# Mutating a nanobody against a polymerase nucleotidyl transferase domain

The nanobody covers a surface where the two ends of the target chain lie together: the N-terminal loop and first helix on one side, and the C-terminal strand on the other. The target is a polymerase nucleotidyl transferase domain-containing protein. All structures and outcomes here are computed, with no assay behind them.

Target sequence: MKLIKPEEHLAIAEFKQKIIDKFGRAEVTIFGSKARGNENVYSDIDLLVLLEGEVNNSIEEEIFDLGFEVELKYDVILGIVIYSKKFWNSSGKLLPLYNNISREGIIVQ

Starting nanobody: DVQLVESGGGLVQPGGSLRLSCAASGFTSNIPDMSWFRQAPGKEREFIGAILLPLDEAYYAVSEKGRFTISRDNSKNTLYLQMNSLRPEDTAVYYCAAGSEEYVLSSEDEYTYWGQGTLVTVSS

This is the structural model for those sequences.
């Protein structure tokens, strides 16, 4: 049983490239069941997006729109969480998600 | 016969750098997804990072962020691990692994082929 299907790998790569093309430098990290390697092939792909700049509602909407394009193209489901890198490396450290990602997360480069 | 052979390990001082190589041979088709793992004494084997086909995208455990770089030279069928800013905690046997058919990310149970490992010791 495969944890990351070929179309999921392509979807993640395309999603990351679309974000970089629109917003510049970004870090995309897989987390959740796909990162743990103990889930089935139908699990959502949970992605943390860290942007260099500030994040506002308009930027979030653009990223969700890019995610939707990728979801339709590759027939995948993306669970997208967005923060600024500044917040993530400061107050974000208090989030339970921060500990999970630090332990189990997989950075896409 | 498929063979993975790691090399480049040795003794290095804290703060130093090492480049590990994994030579792959015996594959009858394109070389599959490849990865690096390590196992410190008394610990379970842990994922470092992988390169997945078809895009040769590199994936890294968050715990290794910023110090290690994985690359592959397809003309030599060789996977590399560049390790910088080494710490005593990086002392381990480093393993190269290759998947059998399809995408395998961080789960060691899904990799079919393994090298015998190369020892890295970080000590003054």
């Amino acid at each position: 049983m495969k944890l990351i299907k070929p179309e999921e790998h392509l979807a993640i790569a395309e999603f990351k490239q679309k974000i970089i093309d629109k917003f510049g430098r970004a870090e995309v990290t897989i987390f959740g069941s796909k990162a743990r390697g103990n889930e089935n092939v139908y699990s959502d792909i949970d992605l943390l997006v860290l942007l260099e700049g500030e994040v506002n509602n308009s930027i979030e909407e653009e990223i969700f729109d890019l995610g939707f394009e990728v979801e339709l193209k590759y027939d995948v489901i993306l669970g997208i969480v967005i923060y600024s890198k500044k917040f993530w490396n400061s107050s974000g450290k208090l989030l339970p998600l921060y500990n999970n990602i630090s332990r189990e997360g997989i950075i896409v480069q | 016969d498929v063979q993975l052979v790691e090399s480049g390990g040795g003794l290095v001082q804290p703060g130093g750098s090492l480049r590990l190589s994994c030579a792959a041979s015996g594959f009858t088709s394109n070389i599959p997804d490849m990865s690096w793992f390590r196992q410190a004494p008394g610990k379970e084997r842990e994922f470092i990072g992988a390169i997945l086909l078809p895009l040769d995208e590199a994936y890294y455990a968050v715990s290794e962020k910023g110090r290690f770089t994985i690359s592959r030279d397809n003309s030599k069928n060789t996977l590399y691990l560049q390790m910088n800013s080494l710490r005593p905690e990086d002392t381990a046997v480093y393993y190269c692994a290759a998947g059998s058919e399809e995408y395998v990310l961080s789960s060691e149970d899904e990799y079919t082929y393994w090298g015998q490992g190369t020892l890295v010791t970080v000590s003054s």

Numbering is sequential along each chain and follows no antibody scheme. Initially, the binder's CDR2 lies against target H9, L10 and A13, with Y59 reaching across to target I30, I106 and V108. Binder A58, Y60 and V62 form backbone hydrogen bonds with target Q109, I107 and G105, while CDR3 covers the N-terminal loop. Each round mutates the best design so far and is compared with it.

1. The E57->W, E110->M variant is, all told, predicted to bind the target no differently. In CDR2, tryptophan keeps the glutamate's contact with target A13 but exchanges H9 for K16 and V108. In CDR3, position 110 merely grazes the target, at M1 before and K2 after. The exchanges appear to balance, and neither mutation is kept.

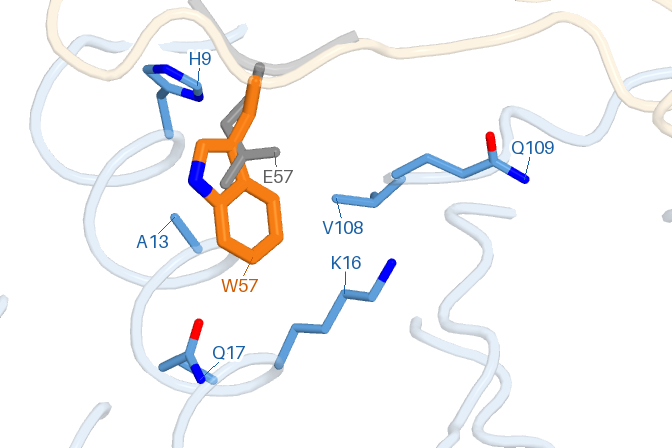
E57->W beside target H9, A13, K16 and V108, with the old side chain gray, the new one orange and target residues blue. Dashes in these pictures mark polar contacts in a single prediction; the discussion ignores those that don't recur across predictions.

2. Y59->H and E102->D are evaluated together, and the prediction is strongly unfavorable. The tyrosine hydrogen bonds to target H9 and lies against I30, I106 and V108, while E102 in CDR3 meets target K2. The mutant cannot be placed reliably, so its contacts are unknown. This round cannot divide the blame, and both mutations are dropped.

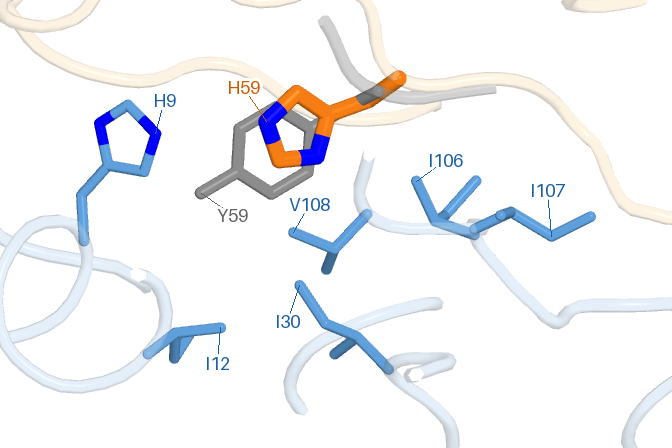
Y59->H among target H9, I30, I106 and V108.

3. Taken as a pair, A58->S and L105->Y leave predicted binding about level with the best design so far. Serine preserves the bond to target Q109, as expected of a backbone interaction. In CDR3, tyrosine meets target L3 where leucine met I4 and I106, while binder Y103 loses target H9 and binder S106 loses target A35. The starting design stays.

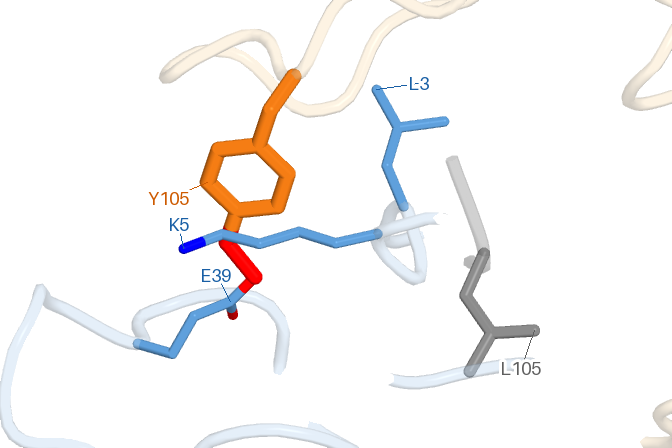
L105->Y near target L3, K5 and E39, with the old binder laid onto the new pose.

4. The L55->P, Y103->A variant is predicted to bind the target more strongly. Leucine rested on target L10, whereas proline lies against A13 and makes a backbone hydrogen bond to H9. Alanine gives up the tyrosine's broad contact with target K2, I4, K5, P6 and H9, only brushing L3 and I4. Binder E57 gains a salt bridge to target K16, and binder S106 loses its bond to target A35. Proline's rigidity may settle CDR2 against the helix, but neither mutation is isolated here. Both are carried forward.

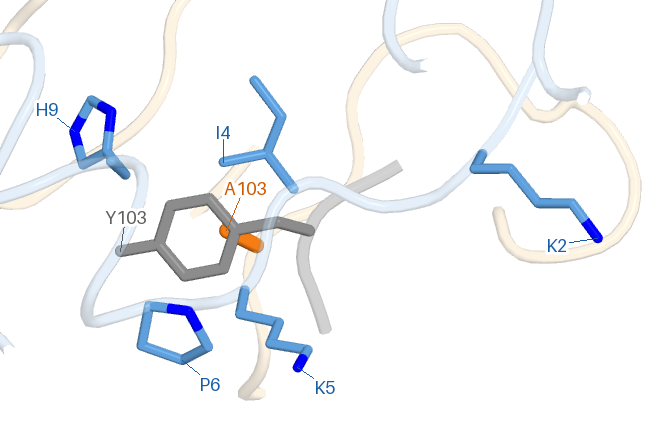
Y103->A beside target K2, I4, K5, P6 and H9.

5. E110->A is evaluated for its effect on binding, and the computed call is neutral. The CDR3 glutamate now rests against target L3, and alanine makes no lasting contact in its place. That interaction seems to contribute little, and the mutation is not kept.

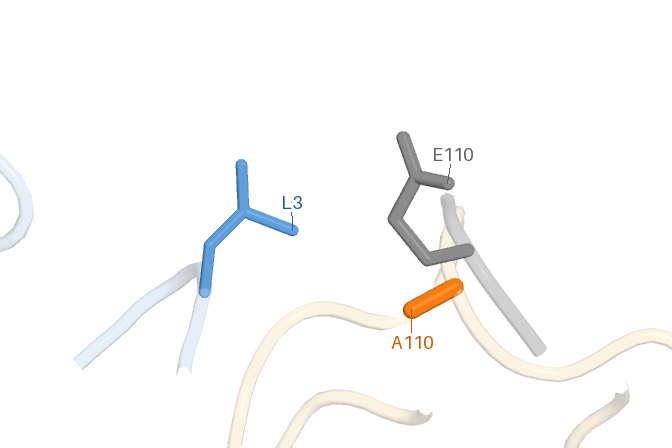
E110->A beside target L3.

6. Taken alone, E110->F is expected to bind about as tightly as the best design so far. The aromatic ring extends the contact from target L3 to M1 and K2. Covering more of a chain end may earn little because such ends are often mobile. E110 remains.

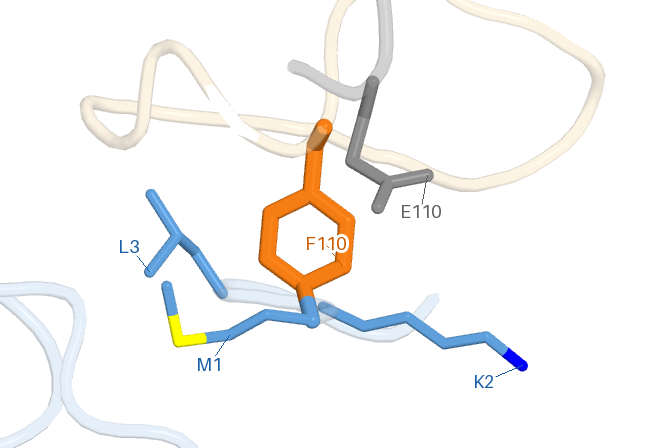
E110->F beside target M1, K2 and L3.

7. All told, the E57->I variant binds more strongly in the prediction. Isoleucine retains the contacts with target H9 and A13 and forfeits the salt bridge to K16. A compact nonpolar side chain plausibly suits this helix face, and an exposed salt bridge often barely repays the cost of displacing water. I57 is carried forward.

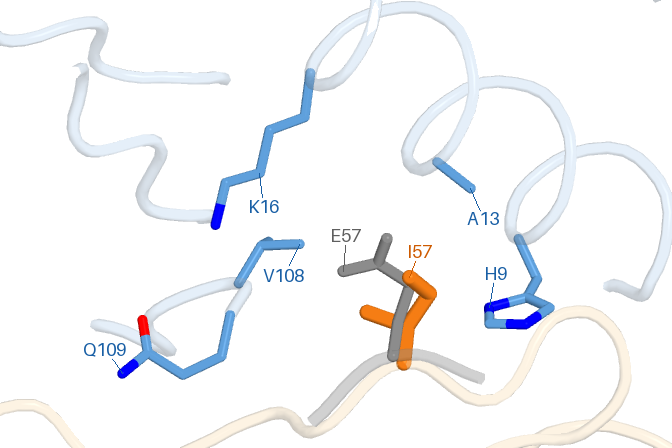
E57->I near target H9, A13 and K16.

8. L52->H and V104->F are evaluated together, and the predicted effect is neutral. In CDR2, histidine adds a hydrogen bond to the contact leucine made with target H9. In CDR3, valine only skimmed target L3, whereas phenylalanine bonds backbone to backbone with I4. Binder V62 loses target I101. The new bonds bring no net gain, and the pair is set aside.

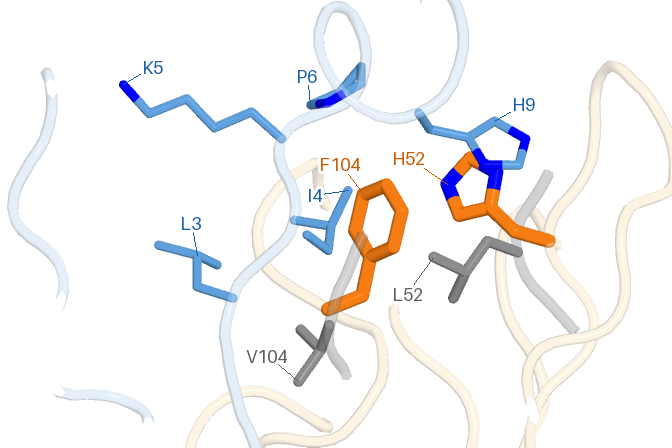
V104->F and L52->H with target L3, I4 and H9.

9. Taken alone, Y59->H is predicted to bind far less tightly than the best design so far. No dependable arrangement of the complex emerges, and this time the mutation is isolated. Histidine is shorter and more polar than tyrosine, and probably cannot both bond to target H9 and cover I30, I106 and V108. Y59 stays.

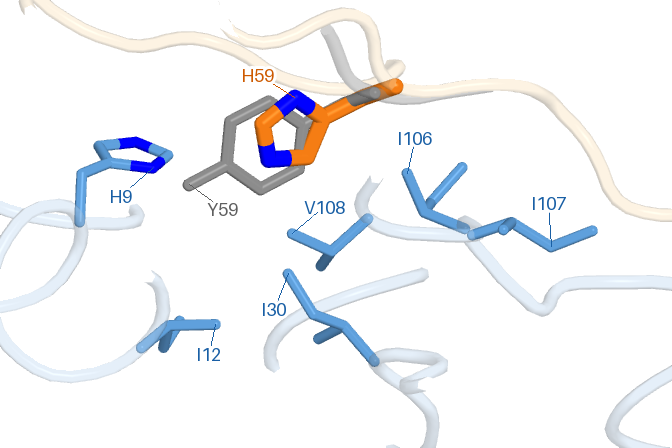
Y59->H with target H9, I12, I30, I106 and V108.

10. The L52->W, Y59->W variant is modelled as binding far more weakly. Both original residues touch target H9, and with the tryptophans the binder's position becomes uncertain. Crowding or loss of the tyrosine hydroxyl could be responsible, but the effects cannot be separated. Both mutations are discarded.

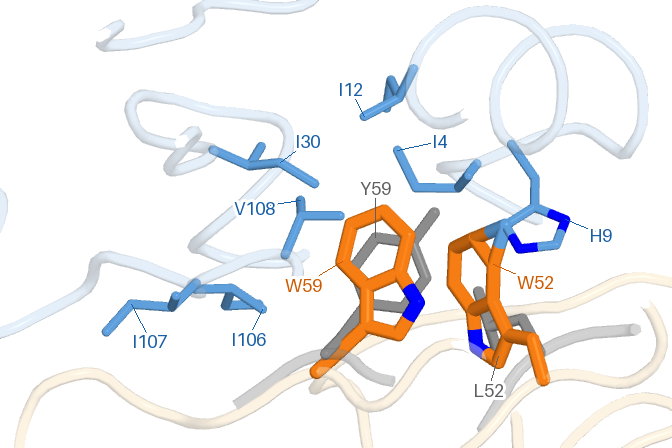
Y59->W and L52->W around target H9, I30, I106 and V108.

11. L52->T is evaluated, and the predicted effect on binding is unfavorable. Threonine still touches target H9, but binder P55 loses its bond to H9 and its contact with A13, meeting target L10 instead. The smaller, more polar side chain may let CDR2 shift on the helix. The mutation is dropped.

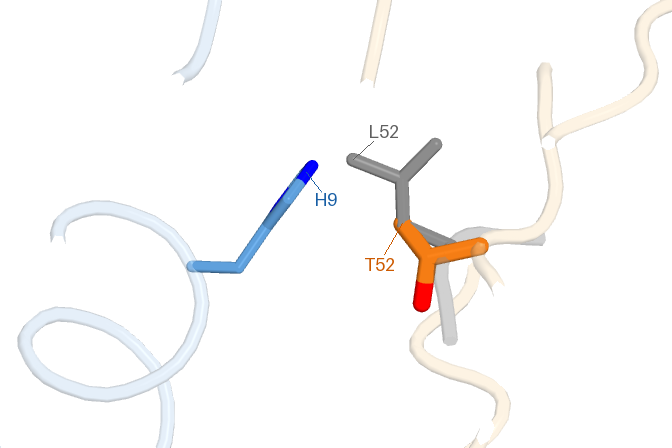
L52->T beside target H9.

12. On its own, P55->Q is expected to bind less tightly than the best design so far. Glutamine loses the backbone bond to target H9 and only grazes H9, L10 and A13, while binder P54 settles against target L10. This supports the inference that proline holds the loop in a useful shape, and P55 is retained.

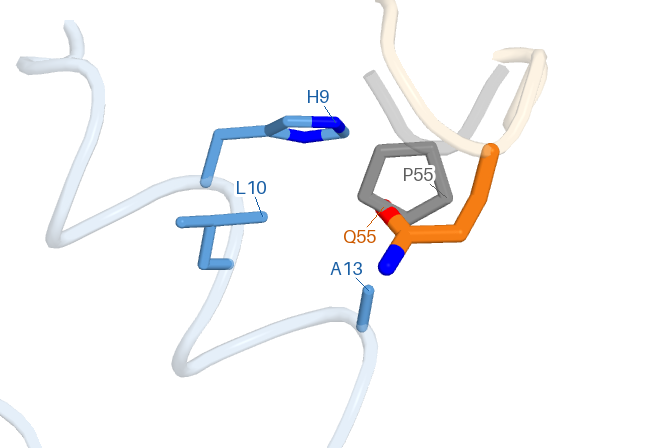
P55->Q near target H9, L10 and A13.

13. All told, the L53->N, S106->N variant shows about the same predicted binding. Position 53 in CDR2 loses a faint contact with target H9, while the previously unengaged position 106 in CDR3 bonds to the backbone of target A35. Binder P55 and I57 add contacts with target H9 and V108, respectively. These additions bring no evident benefit, and neither mutation is kept.

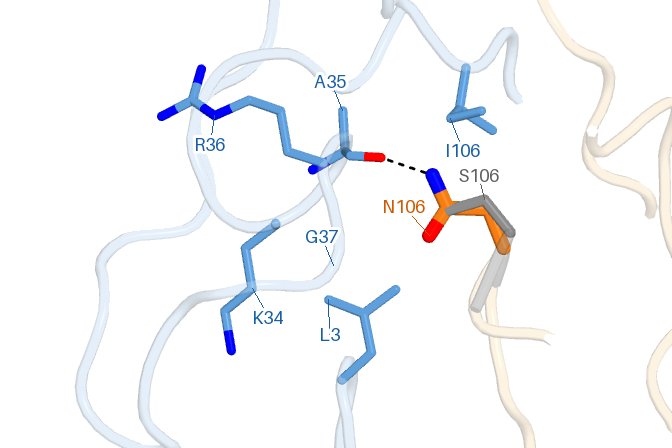
S106->N near target K34, A35, R36 and G37.

14. A58->L and Y59->M are evaluated together, and the computed call is strongly unfavorable. Leucine keeps the backbone bond to target Q109. Methionine reaches the same target residues as tyrosine but lacks its hydrogen bond to H9, and binder P55 loses its hold on target H9 and A13. Nonpolar contact alone may be insufficient at position 59, although leucine could share the blame. Both are rejected.

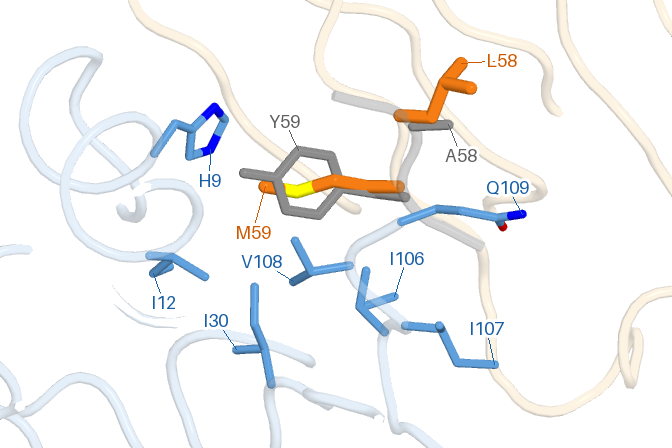
Y59->M and A58->L with target H9, I30, I106, V108 and Q109.

15. Taken alone, L52->I is predicted to bind more tightly than the best design so far. Both isomers touch target H9, and binder framework residue F47 loses its contact with target I106, so the contacts do not explain the gain. Isoleucine may fit better by combining branching near the backbone with nonpolar bulk that threonine lacks. I52 is carried forward.

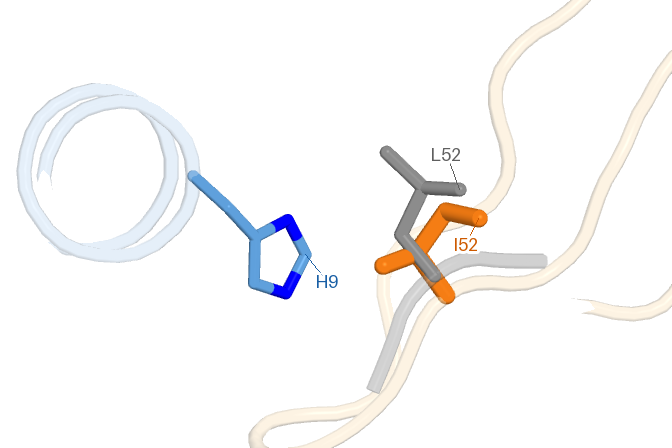
L52->I beside target H9.

16. The V104->Y variant is computed to bind the target more weakly. Valine now sits against target K5 and P6, and tyrosine keeps P6 but trades K5 for K2. Size alone is a doubtful explanation, since phenylalanine is tolerated alongside L52->H in round 8. The hydroxyl or the loop's present position may matter. V104 stays.

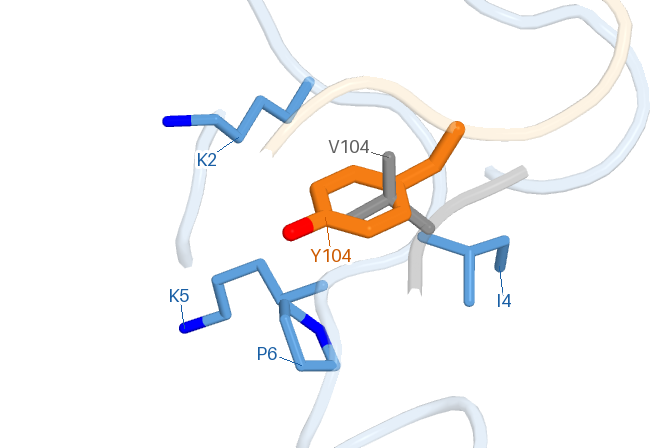
V104->Y near target K2, K5 and P6.

17. P55->I and A103->W are evaluated together, and the prediction is strongly unfavorable. Isoleucine meets target L10, giving up proline's bond to H9 and contact with A13. Despite its size, tryptophan only skims target K2, L3 and I4, much as alanine skims I4, K5, P6 and H9. Losing proline probably contributes, and neither mutation is kept.

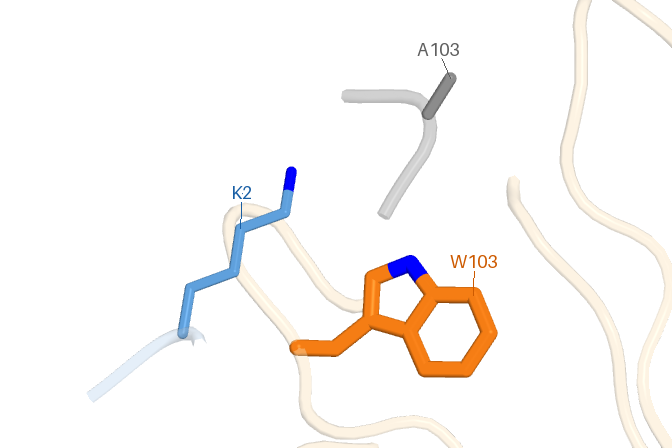
A103->W near target K2, with the old binder laid onto the new pose.

18. Taken together, P55->Q and A103->S are expected to weaken binding greatly. Glutamine likewise exchanges target H9 and A13 for L10, and serine, like alanine, makes only glancing contact. Binder F47, E102 and S106 regain target I106, K2 and A35, respectively, without making up the loss. The direction agrees with round 12, though serine's share is unknown. Both are dropped.

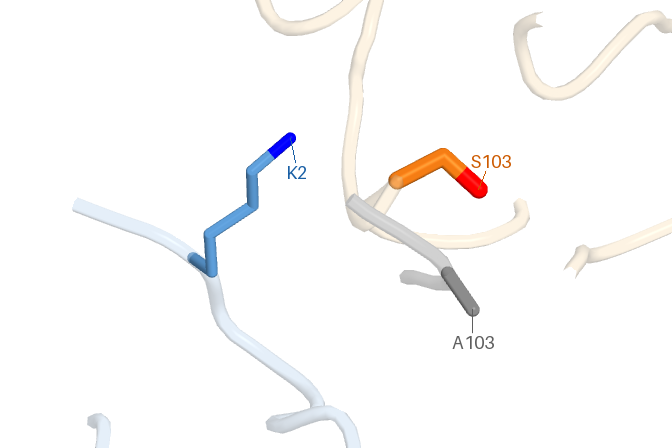
A103->S near target K2, with the old binder superimposed on the new pose.

19. All told, the A58->P variant is predicted to bind far more weakly. A backbone bond to target Q109 persists, proline adds contact with that residue, and binder F47 regains target I106, so the contacts do not account for the loss. Proline's restricted backbone and missing amide hydrogen may suit strand pairing poorly. A58 is retained.

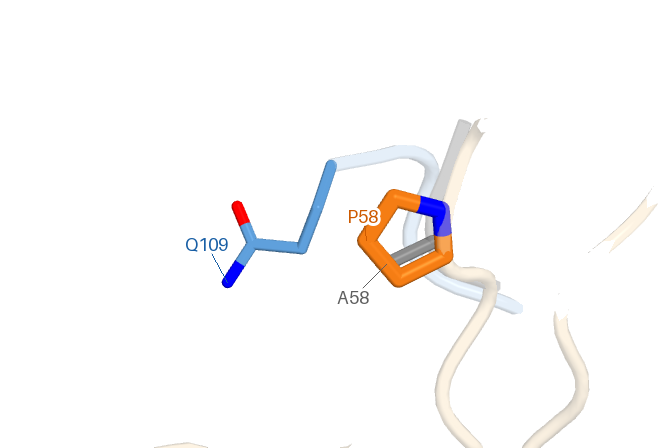
A58->P beside target Q109.

The best design overall comes from round 15 and carries L52->I, L55->P, E57->I and Y103->A. Its predicted binding is far better than that of the starting nanobody, and its interface is modelled with confidence.

Final sequence: DVQLVESGGGLVQPGGSLRLSCAASGFTSNIPDMSWFRQAPGKEREFIGAIILPPDIAYYAVSEKGRFTISRDNSKNTLYLQMNSLRPEDTAVYYCAAGSEEAVLSSEDEYTYWGQGTLVTVSS

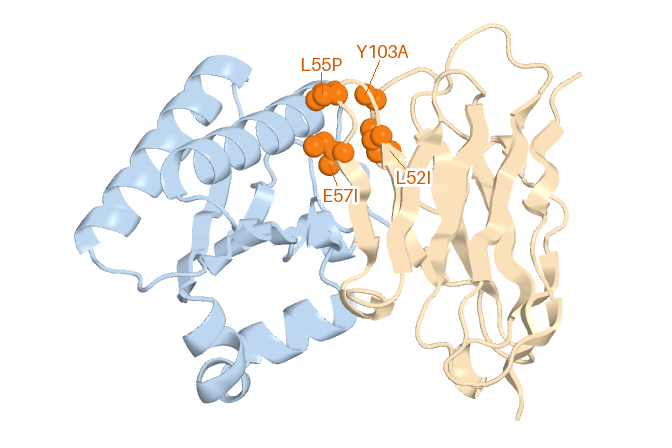
The whole final complex, with the target pale blue, the binder pale orange and side chains that differ from the start as orange spheres.

The predictions favor a binder that surrounds target H9 while pairing with the C-terminal strand. Binder position 59 calls for tyrosine, which combines a hydrogen bond to target H9 with cover for I30, I106 and V108. Isoleucine is favored at 52 and 57, and proline at 55, together seating CDR2 on target H9 and A13. Binder A58, Y60 and V62 supply the backbone pairing, and K65 forms a salt bridge with target E27, although the framework positions are untested. In CDR3, V104 lies against target K5 and P6, L105 meets target I4 and I106, and alanine suffices at 103.

The predictions argue against replacing binder Y59 or P55, and against threonine at 52, proline at 58 or tyrosine at 104. They are indifferent to the side chains tried at 110. Extra contact at the rim earns little in these models, which favor keeping CDR2 closely fitted to the target's first helix.